Researcher: An aspartate on a helix sits at the centre of this site on a bacterial DUF6285 domain-containing protein, and our binder is a nanobody.

The target sequence is MQDRPTIDELLEAVAGYLRDDVMPNTQGRLSFHARVSMNVIEMLRRELATMEEHLAREWDGLDHLLGVEPMPPKLAAVRDALVRRNEVLCERIRKGEADEGPWRLAVLSHLRRVTLDKLEVSNPALAAEYRETGQG

The starting binder is ELQLVESGGGLVQAGGSLTVSCAASGFLFRFSGMGWSRQAPGKERELVAAIASDGTTEYADTVKGRFTISRDNAKNTLYLQMNSLKPEDTAMYYCAKGLLDDPDNVLYWGQGTQVTVSG

Here is the predicted structure of the unmutated complex.
């Protein structure tokens, strides 16, 4: 049974307070900082909601580019392994292995997906715009 | 350890039914596209059925209406229910993990389970 309220429900409550109570009852610098704080909380909510899916997509893309590895069972180990695997990818790119050919196309497709996933967390309006221009 | 382990194969009479299953580990199963392919002796491996992470399914014309693919994300298990079996369905059946939800881009295969349809 999941604990209640969840982390997302707690973040939603604080974001709602900032949006519905603080922002409309303040002006100037205070209202501006309330808006910024609310936007940061909403970004954290998006990160929590999408983190596993984004990790799975990045891992699968690296499996396609670099070879299959079992994903570690713990998040911290997954993050450490992603750093290592991305360093391997970067080194192969520096050596010119992505300068042309099918592997180049696979690398660009992978990097586009990872970039869009990061934008969905940080700037969802821009992510939606990129999907429209890149989706034929 | 990354594994796809098929089970449930065996000998069955024509017109009969059989369910094969695939236990998966070493990746986030619920976000992965999965599928079943088969290979009869002397033939190329062919896609039989695929299921996306959202549950959307796709079937080869030769099995449509007779076979049902399903997944249990809580158990990390993929299933293929095969009904109205024909001798032509005799093959080694392989569980497959796709790149994202793309059944045409398989990252990893299992070892397979033999299905033999007699009569």
């Amino acid at each position: 049974m999941q604990d209640r309220p969840t982390i997302d429900e707690l973040l939603e409550a604080v974001a709602g307070y900032l949006r519905d109570d603080v922002m409309p009852n303040t002006q100037g610098r205070l209202s501006f900082h309330a808006r910024v704080s609310m936007n940061v909380i909403e970004m954290l909510r998006r990160e929590l909601a999408t983190m596993e899916e984004h990790l799975a997509r990045e891992w699968d893309g690296l499996d396609h580019l670099l070879g299959v590895e079992p994903m570690p069972p713990k998040l911290a180990a997954v993050r450490d392994a992603l750093v290592r695997r991305n360093e391997v990818l970067c080194e192969r790119i520096r050596k010119g292995e992505a300068d042309e050919g099918p592997w180049r196309l696979a690398v660009l497709s992978h990097l586009r997906r990872v970039t869009l996933d990061k934008l969905e967390v940080s700037n969802p309006a821009l992510a939606a715009e990129y999907r429209e221009t890149g989706q034929g | 350890e990354l594994q796809l382990v098929e089970s449930g194969g065996g000998l069955v009479q024509a017109g009969g039914s059989l369910t094969v299953s695939c236990a998966a580990s070493g990746f986030l199963f619920r976000f992965s596209g999965m599928g079943w392919s088969r290979q009869a002796p002397g033939k190329e491996r062919e896609l039989v059925a695929a299921i996306a992470s959202d549950g959307t399914t796709e079937y080869a014309d030769t099995v449509k209406g007779r076979f049902t693919i399903s997944r249990d994300n809580a158990k990390n298990t993929l299933y293929l229910q095969m009904n109205s079996l024909k001798p032509e369905d005799t093959a080694m059946y392989y569980c497959a993990k796709g790149l994202l939800d793309d059944p045409d881009n398989v990252l990893y295969w299992g070892q397979g389970t033999q299905v033999t349809v007699s009569g």

How do they meet?

Modeller: All structures and outcomes here are computed, with no experimental support. Numbering is sequential along each chain. That aspartate, target Asp60, forms a salt bridge with Lys97 in the binder's CDR3 loop and touches binder Leu99 and Leu107. CDR1 spans the target's helical Glu52 and Ala56 and its loop residue Met71. Each step modifies the best design so far, the template.

Researcher: What does L28R/F31N/S32Y do in CDR1?

Modeller: Computed binding drops sharply, with no reliable pose. Binder Leu28 and Phe31 both cover target Glu52 and Ala56, while Ser32 only grazes Asp60. Polar replacements probably sacrifice that hydrophobic cover.

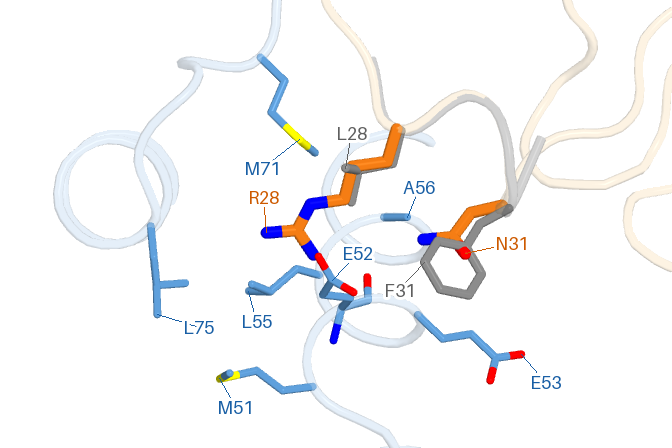
L28R and F31N on the template's pose near target Glu52 and Ala56, with old side chains gray, new ones orange and target residues blue. Dashes in these pictures mark polar contacts in a single prediction; the text follows the consensus of the predictions, so the two can differ.

Researcher: And F31H/L99S/L107I?

Modeller: It ranks far lower and cannot be placed confidently. The template's two CDR3 leucines rest against target Asp60 and His64. Shrinking one and reshaping the other may loosen that fit, though Phe31 changes too.

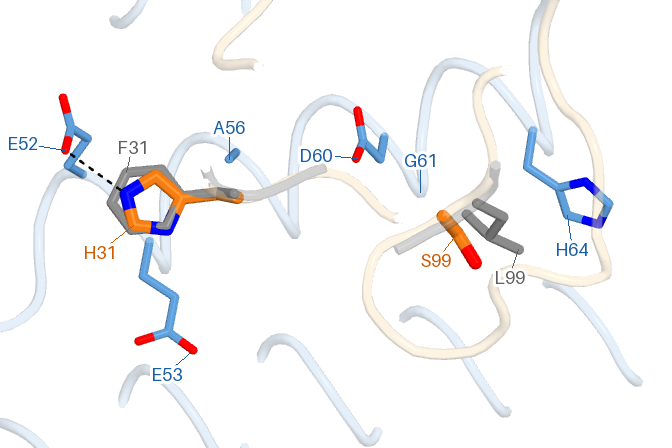
F31H and L99S near target Glu52, Ala56, Asp60 and His64.

Researcher: What about F27I/L99Y?

Modeller: Predicted binding is improved, and this becomes the template. Binder Tyr99 keeps the packing against target Asp60 and His64 and adds a hydrogen bond to Arg113, as a ring tipped with a hydroxyl can. The backbone of binder Leu100 also gains a hydrogen bond to Asp60. Ile27 loses phenylalanine's faint touch on target Met71, so tyrosine seems the likelier contributor, though it is not isolated.

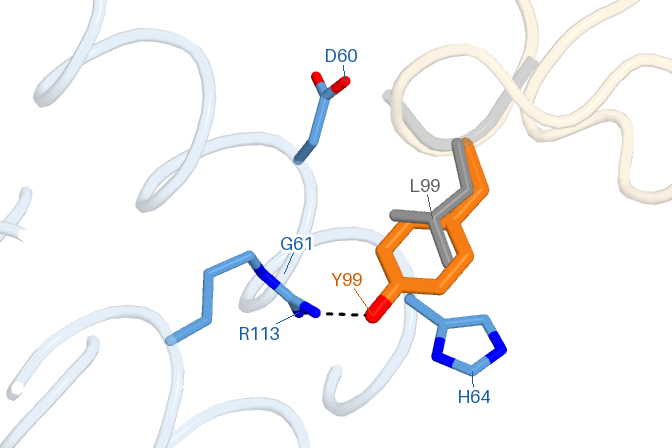
L99Y among target Asp60, Gly61, His64 and Arg113.

Researcher: How does Y99R/L100F fare?

Modeller: It is a far poorer predicted binder, with no dependable pose. Arginine removes the Tyr99 ring and may put positive charge near target Arg113. Phenylalanine replaces a leucine lying against target Arg57 and Arg113.

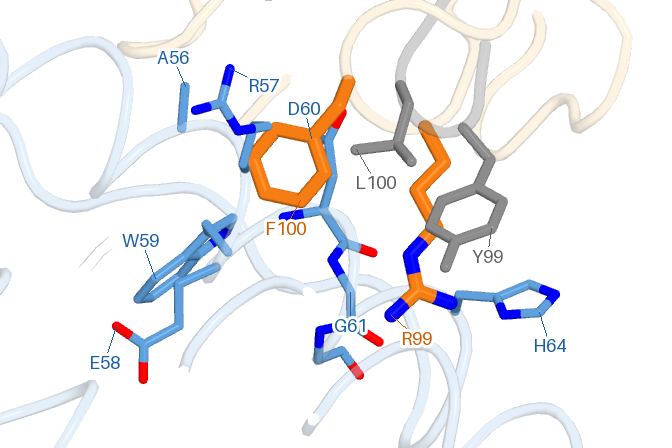
Y99R and L100F on the template's pose near target Arg57, Asp60 and His64.

Researcher: And G26A/L100W/L107V?

Modeller: This step is predicted to be strongly deleterious. Binder Gly26 shares a backbone hydrogen bond with target Met71, and both leucines contact target Asp60. Without a trustworthy pose, any of the substitutions could be responsible.

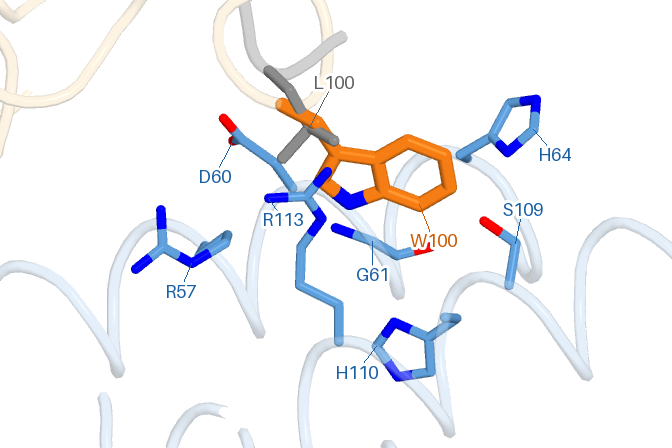
L100W near target Arg57, Asp60 and Arg113.

Researcher: What happens with T56S/L100F?

Modeller: Computed binding goes far down, and placement is uncertain. Binder Thr56 in CDR2 has no stable target contact, so suspicion falls on phenylalanine, whose rigid ring may fit poorly beside target Arg57 and Arg113.

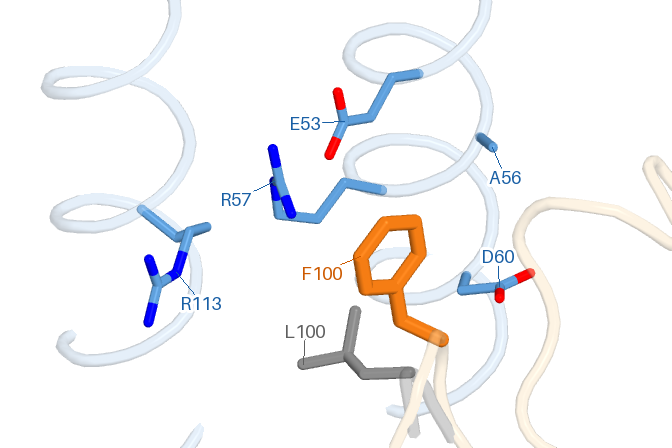
L100F near target Arg57, Asp60 and Arg113.

Researcher: And R30K/G98F/Y99I?

Modeller: It ranks much lower, without a settled pose. Isoleucine cannot make Tyr99's hydrogen bond to target Arg113, and a ring replacing binder Gly98 may crowd target Asp60. Lysine keeps the charge of binder Arg30, which pairs with target Glu52.

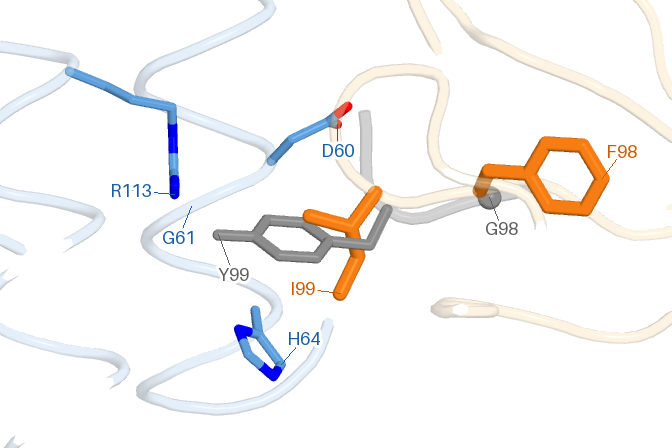
G98F and Y99I near target Asp60, His64 and Arg113.

Researcher: What of G26M/F31H/K97Y?

Modeller: Predicted binding is greatly reduced, and no convincing pose emerges. Tyrosine cannot replace the salt bridge from binder Lys97 to target Asp60. That is a plausible cost, confounded by CDR1 changes facing target Met71 and Ala56.

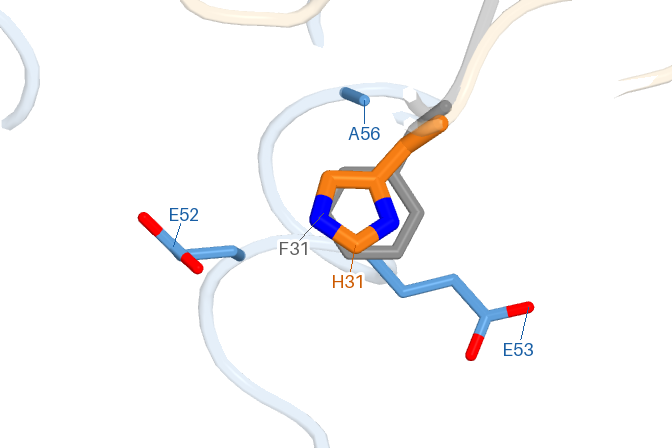
F31H on the template's pose near target Glu52, Glu53 and Ala56.

Researcher: How about L100W/L107F?

Modeller: It is a poorer predicted binder. Binder Phe107 still meets target Asp60, Asp63 and His64. Trp100 retains target Arg57 and Arg113 but loses the backbone bond to Asp60. Binder Tyr99 trades Asp60 for new interactions with Gly61, His64 and Arg113, and binder Leu2 leaves target Pro70. The larger rings may loosen CDR3's hold on the aspartate.

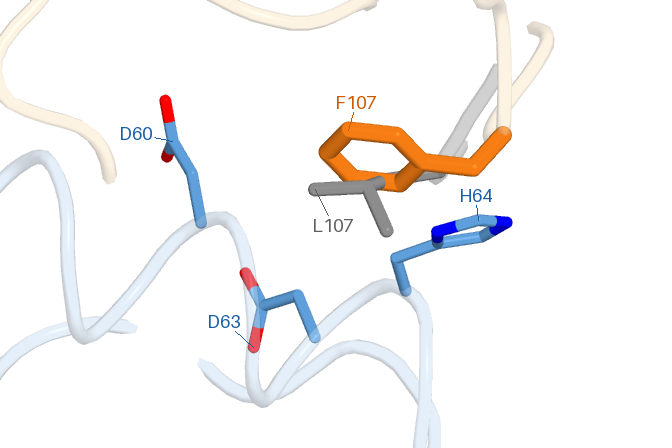
L107F near target Asp60, Asp63 and His64, with the old binder laid onto the new pose.

Researcher: And L28K/Y99M/L100D?

Modeller: Computed binding falls steeply, leaving the pose unresolved. Lysine brings charge to where binder Leu28 meets nonpolar target Ala56 and Met71, a likely mismatch. Methionine lacks Tyr99's hydroxyl, and aspartate replaces Leu100's hydrophobic surface.

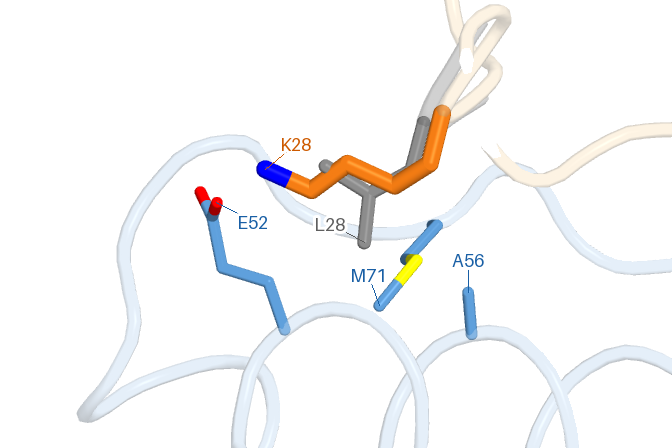
L28K near target Glu52, Ala56 and Met71.

Researcher: What does G26T/F31Y/E58K do?

Modeller: It ranks higher and becomes the template. Binder Tyr31 preserves the ring's packing on target Glu52, Glu53 and Ala56 and adds a hydrogen bond to Glu52, whose carboxylate suits a hydroxyl. Thr26 loses the backbone bond to target Met71, but binder Ile27 now reaches target Pro73 and Lys74, and framework Gln3 replaces Leu2 against target Pro70. Binder position 58 makes no steady contact either way. The credit cannot be divided.

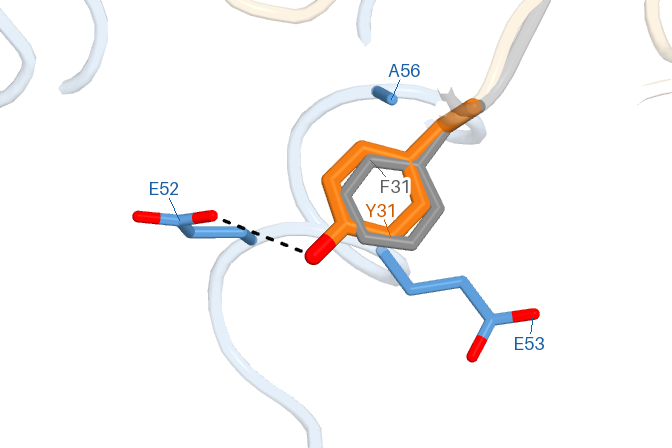
F31Y near target Glu52, Glu53 and Ala56.

Researcher: And Y99N/L107Y/Y108V in CDR3?

Modeller: This is predicted to be highly deleterious, with no credible pose. Asparagine probably cannot span target His64 and Arg113 as Tyr99 does. Tyr107 adds bulk against the target helix, while Val108 offers target Val68 less surface.

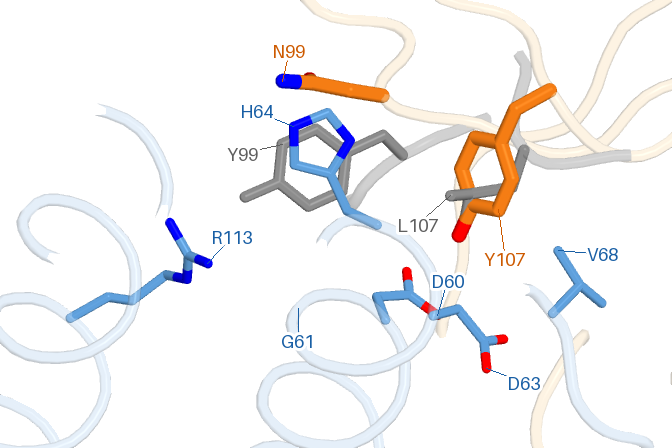
Y99N and L107Y on the template's pose near target Asp60, Asp63, His64 and Arg113.

Researcher: What about L28Y/Y31D/Y99F?

Modeller: It ranks far below the template, and its placement is unreliable. Binder Asp31 would face target Glu52 and Glu53, probably repelling them. Phe99 lacks the hydroxyl for target Arg113, and Tyr28 may overfill leucine's space beside target Leu55 and Met71.

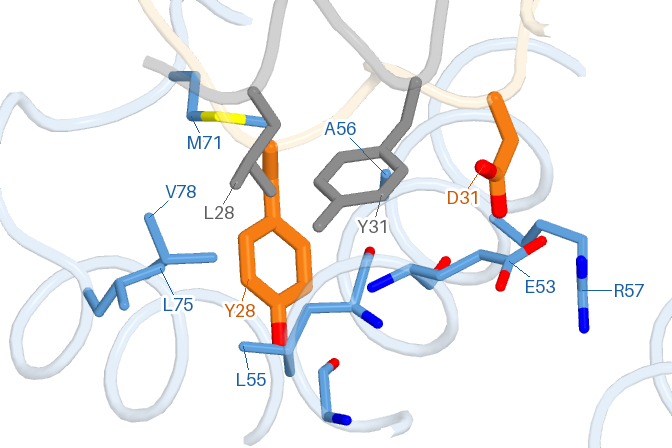
L28Y and Y31D on the template's pose near target Glu53, Leu55, Ala56 and Met71.

Researcher: And L28Y/R30H/K97R?

Modeller: Predicted binding is much reduced. Binder Arg97 keeps the salt bridge to target Asp60, and position 30 has no steady contact before or after. However, Tyr28 loses target Leu55, and binder Ile27 loses target Pro73, Lys74 and Leu75. The bulkier residue at 28 may lever CDR1 off that loop.

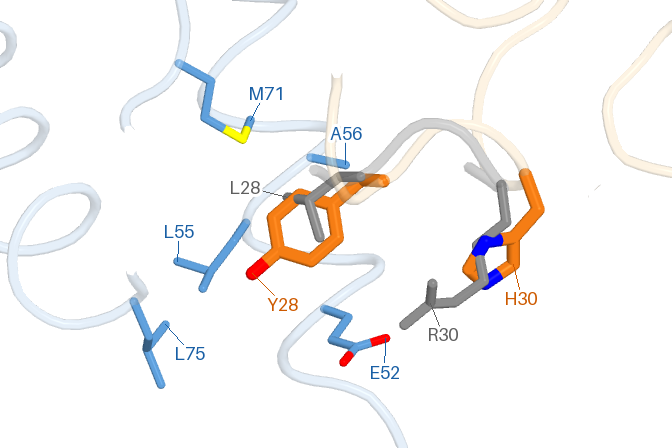
L28Y and R30H near target Glu52, Leu55, Met71 and Leu75.

Researcher: How does T26L/G98D/L100N fare?

Modeller: Computed binding goes up, and all three substitutions carry forward. Binder Leu26 packs against target Met71, which threonine only brushes. Binder Gln3 gains a hydrogen bond to Met71's backbone, and Tyr99 adds contact with target Gly61. These gains may outweigh Asn100 giving up leucine's packing and backbone bond. Asp98, like glycine, hardly meets target Asp60, so contacts do not explain its role.

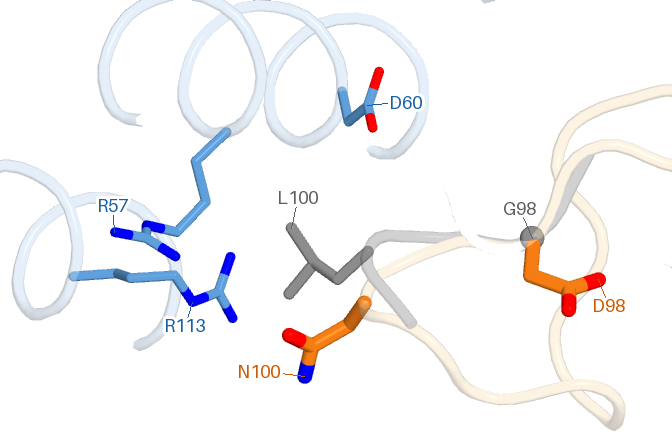
G98D and L100N near target Arg57, Asp60 and Arg113.

Researcher: And I27F/A52F/N100D?

Modeller: It ranks lower. Binder Phe27 reaches further, adding target Pro72 and Val78, and Asp100 forms a salt bridge with target Arg113. Binder position 52 stays out of steady contact. Yet binder Leu28 loses target Leu55 and Leu75, and Gln3 loses its hydrogen bond, suggesting that the ring gains at its neighbours' expense.

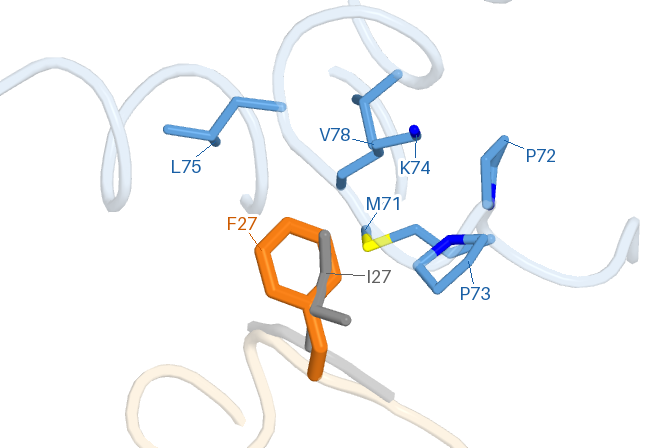
I27F near target Met71, Pro72, Pro73, Lys74, Leu75 and Val78.

Researcher: What happens with L26G/Y31F/Y99R?

Modeller: It is a much poorer predicted binder, lacking a reliable pose. The two reversions remove the side chain covering target Met71 and the hydroxyl bonding to target Glu52. Binder Arg99 again risks repulsion from target Arg113.

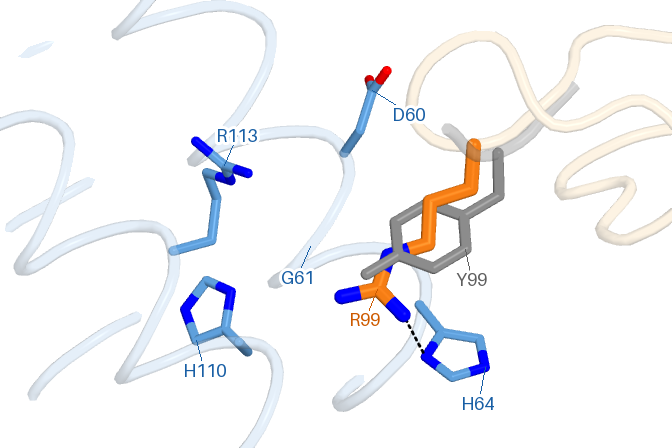
Y99R near target Asp60, His64 and Arg113.

Researcher: Which design is best overall?

Modeller: The one carrying G26L/F27I/F31Y/E58K/G98D/L99Y/L100N. It ranks far above the start, with a confidently predicted interface.

Its sequence is ELQLVESGGGLVQAGGSLTVSCAASLILFRYSGMGWSRQAPGKERELVAAIASDGTTKYADTVKGRFTISRDNAKNTLYLQMNSLKPEDTAMYYCAKDYNDDPDNVLYWGQGTQVTVSG

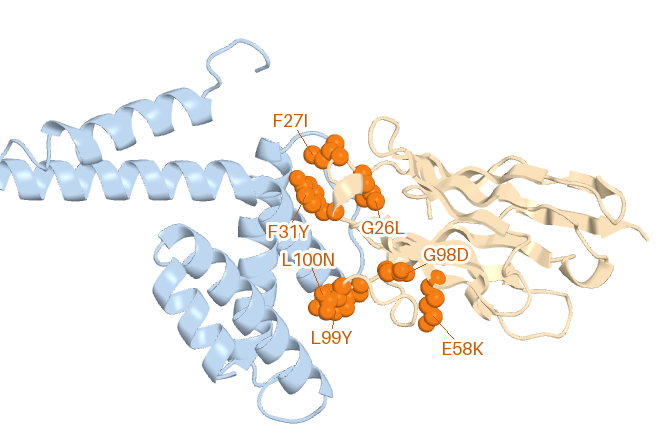
The final complex, with the target pale blue, the binder pale orange and side chains that differ from the start as orange spheres.

Researcher: What does this target want from a binder?

Modeller: The predictions favor aliphatic side chains at binder positions 26 to 28, against the target's Met71 loop and neighbouring helix, supported by binder Gln3. They favor tyrosines at 31 and 99, which pack on that helix while hydrogen bonding to target Glu52 and Arg113. Binder Lys97 supplies positive charge for target Asp60, Leu107 covers target Asp63 and His64, and Tyr108 covers target Val68.

They disfavor charge at binder position 28, losing the tyrosine at 99, and aromatic bulk at 27, 28, 100 or 107, although these lessons all come from combined substitutions. Added contacts appear to help when the existing fit around target Asp60 and Met71 largely survives.